Designing a nanobody against a pentapeptide repeat protein

The target is a pentapeptide repeat-containing protein from Nostoc sp.: MDGEELRRRYAAGEINFSGLNLSGVNISGSEPMEDVFINIDLSGINLSGANLTDTILAGANLTDANLSNTNLTGANLGQCKLIRANLSGANLTKACLDVVKFMDSDMRGAEL

The starting nanobody, numbered sequentially rather than by an antibody scheme, is: EVQLVESGGGLVQAGGSLRLSCVASGIISEYSQLAWYRQPPGNERDWVATIFLTYISYADSVKGRFTVSRDNAKNTLYLQMNSLEPEDTATYYCWDVDLDIWGQGTLVTVSS

Modelled complex:
Amino acid sequence: MDGEELRRRYAAGEINFSGLNLSGVNISGSEPMEDVFINIDLSGINLSGANLTDTILAGANLTDANLSNTNLTGANLGQCKLIRANLSGANLTKACLDVVKFMDSDMRGAEL
Amino acid sequence: EVQLVESGGGLVQAGGSLRLSCVASGIISEYSQLAWYRQPPGNERDWVATIFLTYISYADSVKGRFTVSRDNAKNTLYLQMNSLEPEDTATYYCWDVDLDIWGQGTLVTVSS
């Protein structure tokens, strides 16, 4: 599944994307190296247990998202809203976390 | 209510150093992301540095010359600026990313 398909399915009301291998996928549609940030609404999305290594989530609204036990190694989360997100057990090593909102998120067991 | 107050700005010659402080007047969560921005005269605010727990990131233009640090016991964010250049002239602001609260700024002027 590529980023355009994921965005289309989410916009159609699909929430559950748990356990998927999305490594390297541009989920948000942003181009952070070009300073282009798309504030796509992905609030409440369930990505628990997904492989999100090297993904681009930059600019996304991930408020209330379930990102528990994800592999986010090398992912770009710059400018994301992770308000009330579940990041428990997530691997965030080498991720870009520039200007991320973390208020009330669950970070227990997360690796930085 | 949290208020942020920057200090430490002033006039410095090129090649010099300054240390900026940002003191919070209320309780800031240790899990809040804090950032430094700067606004050169007549220009938009530019991101300078971010700190969140052990995660630290810098704009390319200041990497190797500026160091951000945090003293949680004093509710203080620091920016150590070395090898200053005239293009570093700006009003420097600290920002609590989660609370969306800005300080009033401290002016840094770097003369040749």

Every structure and binding effect described here is computed, not measured.

1. What happens when the binder's Gln33, in CDR1, becomes Trp? Computed binding goes down sharply. Gln33 hydrogen bonds to the backbone of target Leu97, Val99 and Val100 and rests against Val99. The variant has no reliable pose, probably because a bulky indole fits poorly so close to the target backbone. The starting design remains the reference, the best so far and the base for each new variant.

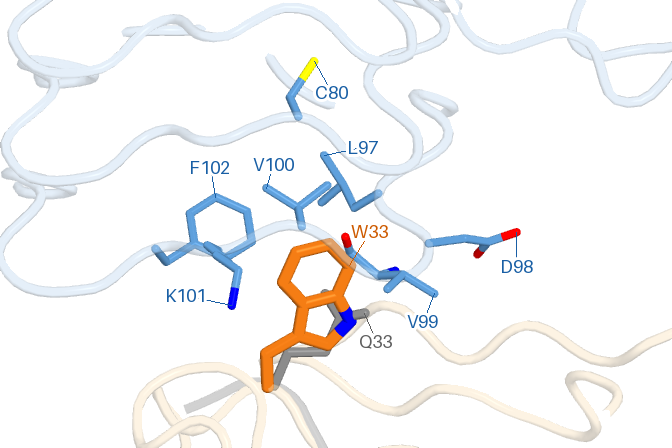
Gln33 to Trp overlaid on the reference pose, with the old side chain gray, the new one orange and target residues, including Leu97, Val99 and Val100, blue. Only one of the repeated predictions is pictured each time, with dashes for its possible hydrogen bonds; the text counts only contacts that most of the models share.

2. How do Thr50 to Lys, Tyr55 to Ala and Ser57 to Arg fare together in CDR2? The calculation strongly disfavors them and cannot place the binder with confidence. In the reference, Tyr55 and Ser57 hydrogen bond to target Asp98, which Thr50 grazes. Tyr55 also lies against target Cys96, Leu97 and Asp98 and bonds to the Leu97 backbone. Positive charges might seem suited to an aspartate, but here they apparently cannot replace that arrangement.

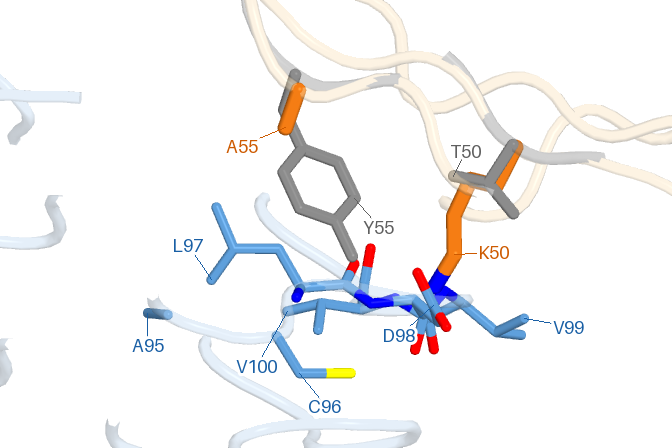
Tyr55 to Ala and Thr50 to Lys overlaid on the reference pose, near target Cys96 through Val99.

3. What about Gln33 to Asn? This variant is expected to be a much stronger binder and becomes the reference. Asn33 keeps only the backbone hydrogen bond to target Val100, while binder Trp47 gains packing against target Val99, and binder Val97 against target Lys101. The shorter amide may let the neighboring surfaces settle closer together.

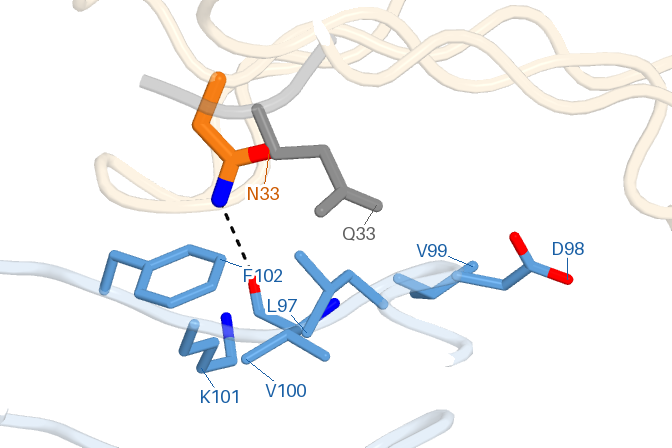
Gln33 to Asn beside target Leu97, Val99 and Val100.

4. What comes of pairing Tyr55 to Asn with Asp100 to Ser, in CDR3? The pair is predicted to be highly deleterious, and no dependable pose emerges. Binder Asp100 only brushes target Lys101, so losing the tyrosine ring against target Cys96 and Leu97 is the likelier cause, though this variant does not separate the two.

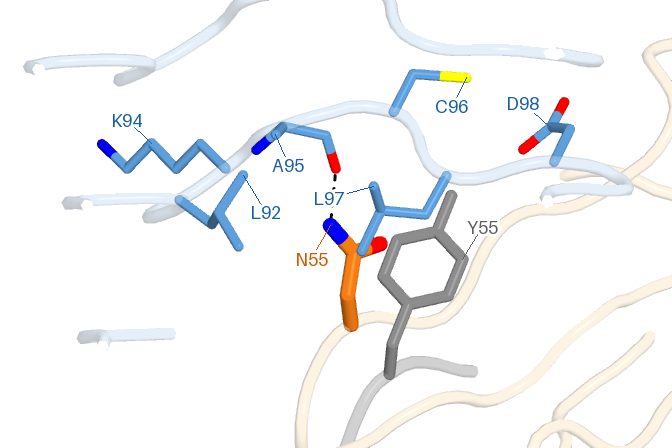
Tyr55 to Asn beside target Cys96, Leu97 and Asp98.

5. How does the binder respond to Tyr55 to Pro with Ser57 to Leu? Computed binding drops steeply, and the pose becomes uncertain. Both hydroxyls that bond to target Asp98 are gone, which plausibly leaves its carboxylate facing nonpolar groups. Proline may also distort CDR2.

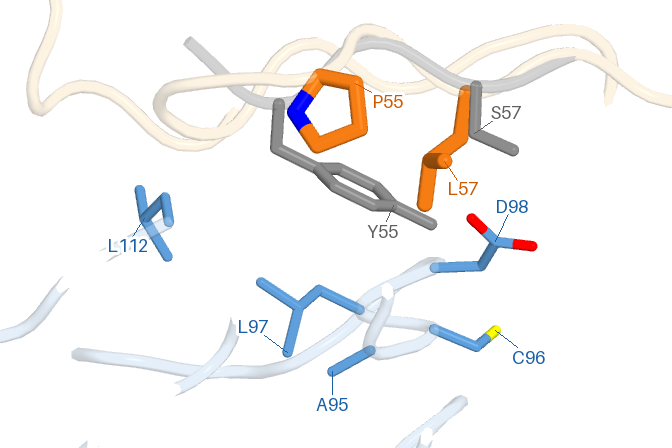
Tyr55 to Pro and Ser57 to Leu overlaid on the reference pose, near target Cys96, Leu97 and Asp98.

6. What does Tyr55 to Asp do alone? It is expected to hurt badly, with no convincing complex. Aspartate lacks the ring's packing surface, and its negative charge may also repel target Asp98.

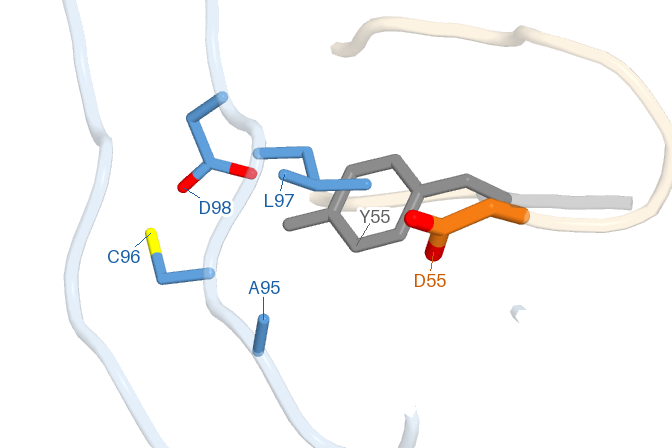
Tyr55 to Asp overlaid on the reference pose, near target Ala95 through Asp98.

7. And Tyr55 to Leu? This too is strongly disfavored by the calculation, which finds no settled pose. Leucine is hydrophobic, but its side chain cannot hydrogen bond to target Asp98 or the Leu97 backbone. The site seems to need tyrosine's combination of ring and hydroxyl.

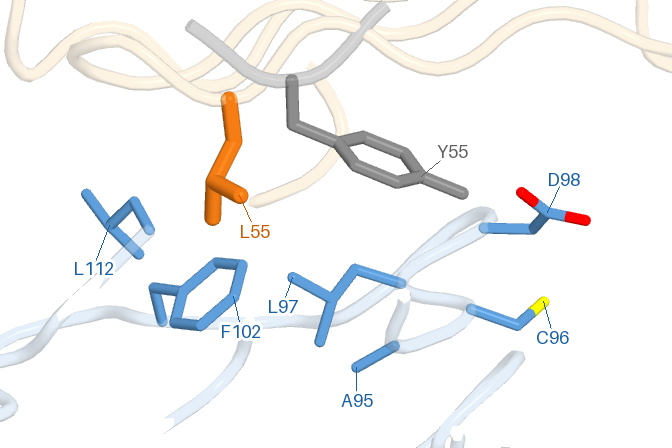
Tyr55 to Leu beside target Cys96, Leu97 and Asp98.

8. What if Tyr55 to Leu comes with Ser57 to Tyr and, in CDR3, Asp98 to Met? A far weaker binder is expected, and its placement is unreliable. In the reference, the binder's Asp98 sits against target Phe102 and Met103 and hydrogen bonds to their backbone, a role methionine is poorly equipped for. Since Leu55 alone is already very costly, the effects of the other two cannot be read.

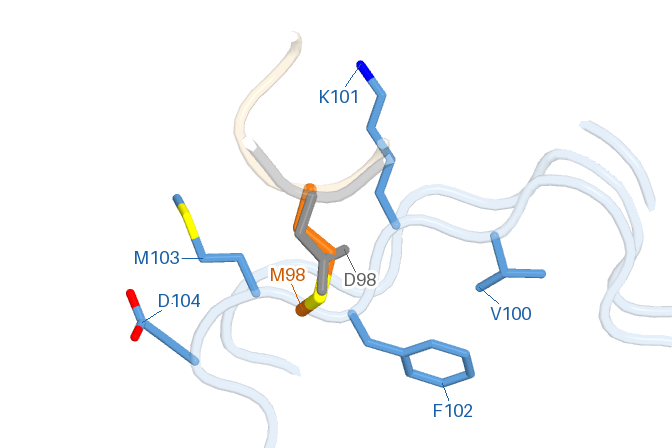
Binder Asp98 to Met beside target Lys101, Phe102 and Met103.

9. What is the effect of Phe52 to Val, in CDR2? Computed binding goes down. Phe52 reaches both Phe102 and Met107 on the target, whereas valine reaches only Phe102. The smaller side chain probably leaves part of this hydrophobic patch uncovered, and no other residue gains a contact to compensate.

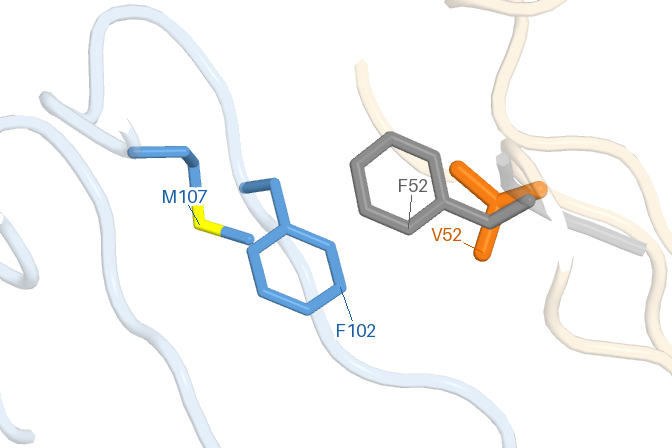
Phe52 to Val beside target Phe102 and Met107.

10. Where does Leu99 to Tyr, in CDR3, leave the design? It is predicted to be about neutral, so the reference keeps leucine. Either side chain leans on target Met103, whose flexible, nonpolar side chain appears to accept both shapes.

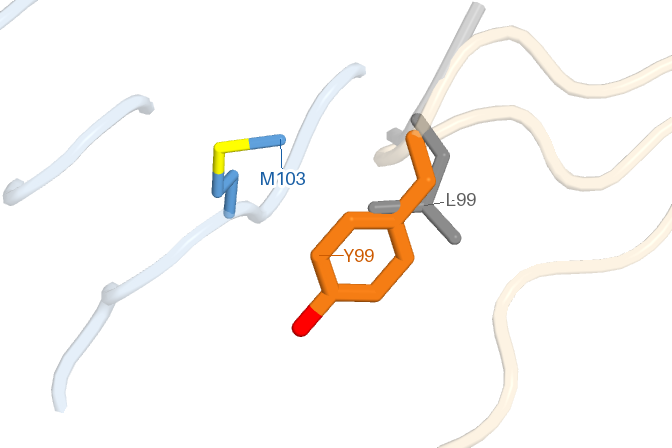
Leu99 to Tyr beside target Met103.

11. How does Trp95 to Tyr, also in CDR3, compare? It is favored by the calculation and is carried forward. Trp95 packs against target Val99, while Tyr95 only skims target Lys101. The contacts do not explain the gain, although a smaller aromatic ring may be easier to accommodate.

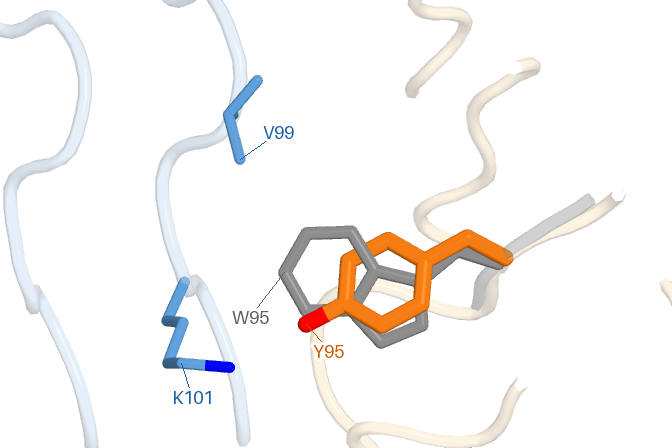
Trp95 to Tyr beside target Val99 and Lys101.

12. What do Phe52 to Val and Thr54 to Ser do together in CDR2? They are expected to hurt considerably. Packing between position 52 and target Phe102 fades to a glancing touch, while position 54 grazes target Leu112 both before and after. Poorer coverage of Phe102 may contribute, but so small a change in contacts hardly explains the size of the drop.

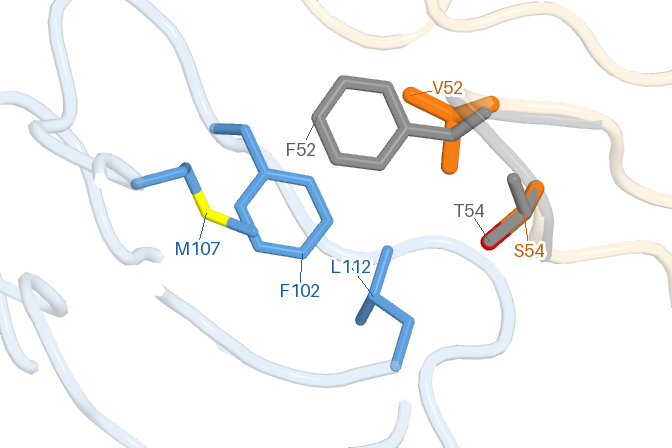
Phe52 to Val and Thr54 to Ser with target Phe102, Met107 and Leu112.

13. What follows from changing the binder's Asp98 to Tyr? Computed binding falls a long way, leaving no trustworthy pose. A compact carboxylate is well suited to accepting hydrogen bonds from the backbone at target Phe102 and Met103, and a large ring probably cannot reproduce that geometry.

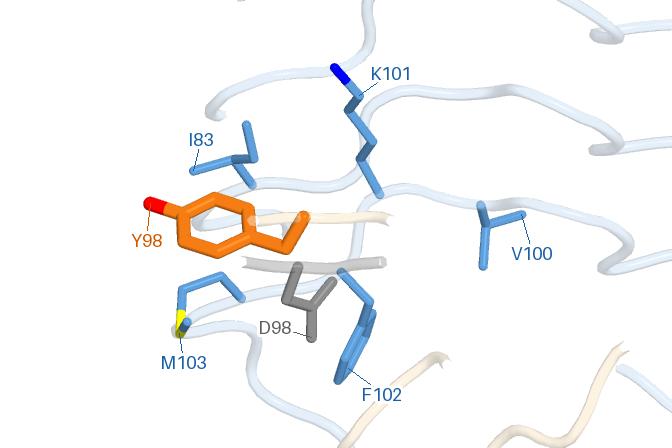
Binder Asp98 to Tyr beside target Lys101, Phe102 and Met103.

14. What about combining Leu34 to Phe, Thr54 to Ser and Leu99 to Tyr, one in each CDR? The set is predicted to be beneficial, and all three enter the reference. Position 34 still has no steady target contact, 54 still brushes target Leu112, and 99 still rests on target Met103. What is new is a salt bridge between binder Asp100 and target Lys101, perhaps from a small loop shift. No single substitution can take the credit.

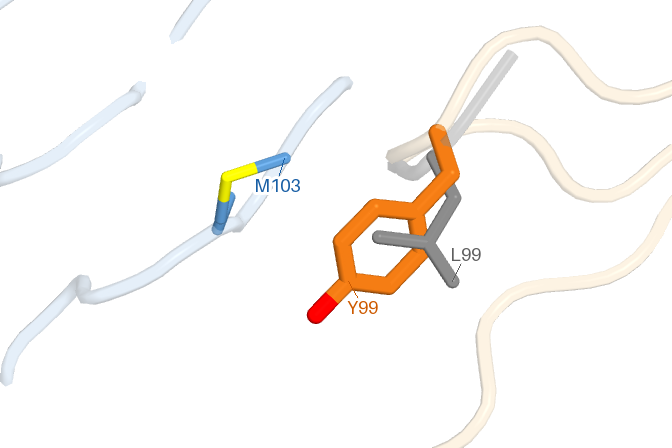
Leu99 to Tyr with target Met103.

15. How does Ser32 to Ala, in CDR1, fare alongside Phe52 to Val? Computed binding goes up, and both are kept. Position 32 has no lasting target contact in either form, and Val52 again holds target Phe102 while giving up Met107. This time, however, binder Tyr31 packs against both and hydrogen bonds to the backbone of target Ser105. That seems to outweigh the loss of the phenyl ring and of the salt bridge to target Lys101. Ala32 may help Tyr31 into place, but it is not tested alone, and the reference has changed since the earlier Val52 variants.

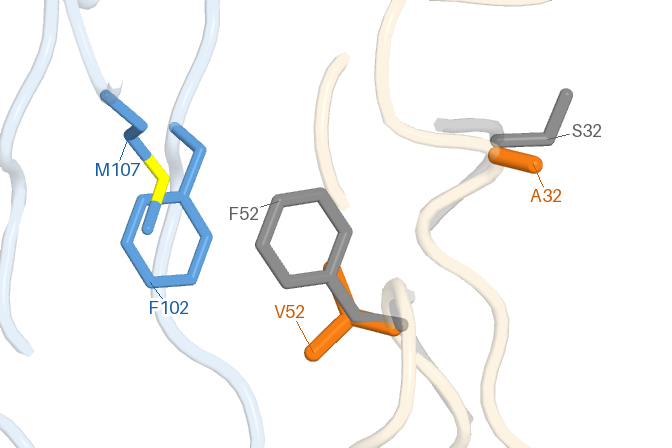
Phe52 to Val and Ser32 to Ala with target Phe102 and Met107.

16. What does Val97 to Trp do in CDR3? The variant is expected to be a much weaker binder and cannot be positioned with confidence. Binder Val97 fits against target Val99 and Lys101, and its backbone hydrogen bonds to Lys101. An indole is probably too large for so close an approach.

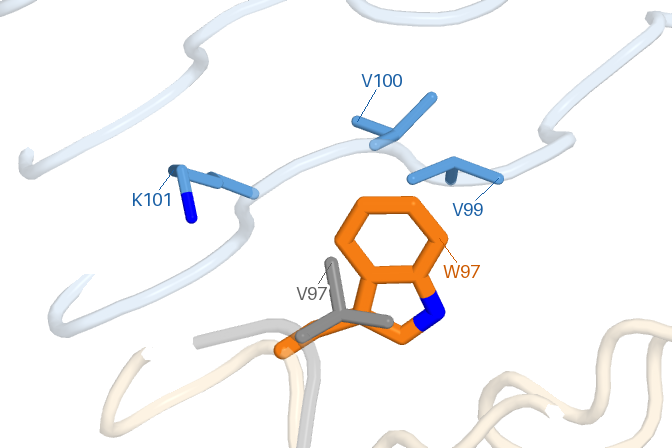
Val97 to Trp overlaid on the reference pose, near target Val99, Val100 and Lys101.

17. And Thr50 to Met together with Tyr95 to Ile? The calculation heavily disfavors the pair and yields no clear binding mode. In the reference, Thr50 sits against target Asp98, and Tyr95 lightly touches target Val99 and Lys101. Methionine could crowd the aspartate, or isoleucine could alter CDR3, but the effects are not separated.

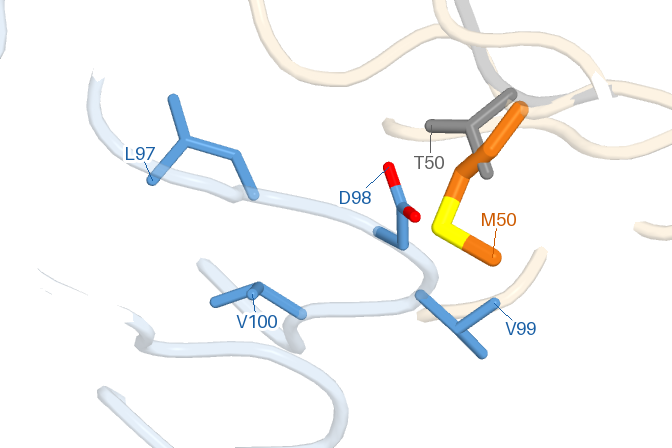
Thr50 to Met overlaid on the reference pose, near target Leu97 through Val100.

18. What happens with Ser54 to Arg? It is predicted to be deleterious. Arginine, like serine, only grazes target Leu112. Elsewhere, binder Tyr31 gains a hydrogen bond to target Ser105, but binder Leu53 loses its packing against target Met107. The hydrophobic contact may be worth more than the added bond.

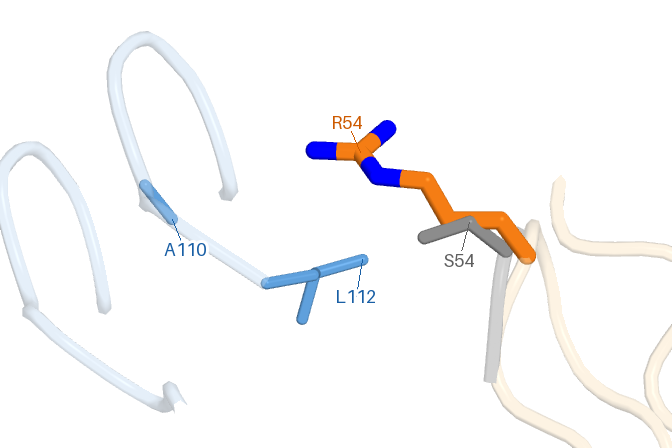
Ser54 to Arg beside target Ala110 and Leu112.

19. How does the binder take Asp98 to Ile? The substitution is expected to hurt severely, and the pose is left in doubt. In the reference, this aspartate lies against target Phe102 and Met103 and bonds to the Phe102 backbone. Although those residues are hydrophobic, the position apparently needs a polar partner for their backbone.

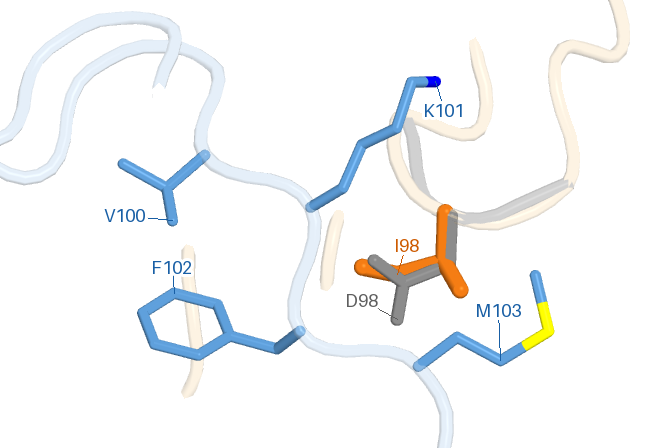
Binder Asp98 to Ile overlaid on the reference pose, near target Lys101, Phe102 and Met103.

The best design overall is variant 15, which carries Ser32 to Ala, Gln33 to Asn, Leu34 to Phe, Phe52 to Val, Thr54 to Ser, Trp95 to Tyr and Leu99 to Tyr. It is predicted to bind far better than the start, with a confidently modelled interface.

Its sequence is: EVQLVESGGGLVQAGGSLRLSCVASGIISEYANFAWYRQPPGNERDWVATIVLSYISYADSVKGRFTVSRDNAKNTLYLQMNSLEPEDTATYYCYDVDYDIWGQGTLVTVSS

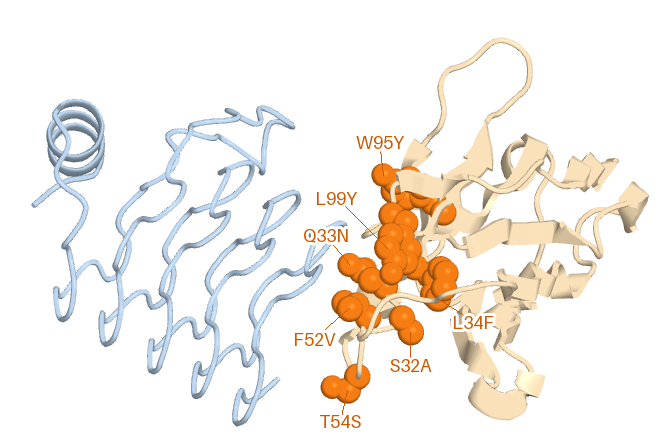
The whole final complex, with the target pale blue, the binder pale orange and the side chains that differ from the start as orange spheres.

The predictions favor a binder that meets the target's loop residues from Cys96 to Met103 with closely fitted hydrogen bonds. Around target Asp98, that means the hydroxyls of binder Tyr55 and Ser57, with Trp47 and Thr50 packed alongside. Along the target backbone, it means compact binder residues: a short amide at 33, valine at 97 and aspartate at 98.

They also favor nonpolar cover for target Phe102, Met107 and Leu112, supplied by binder Tyr31, Val52 and Leu53. Valine at 52 is favored only in the variant where Tyr31 joins that patch. Tyrosine is preferred to tryptophan at binder position 95, and either leucine or tyrosine at 99 serves against target Met103.

The calculations argue against tryptophan at binder positions 33 and 97, arginine at 54, hydrophobic or aromatic replacements for the binder's Asp98, and every tested replacement of Tyr55. Larger residues at 50 and 57 appear only in disfavored combinations, so the case against them is less certain.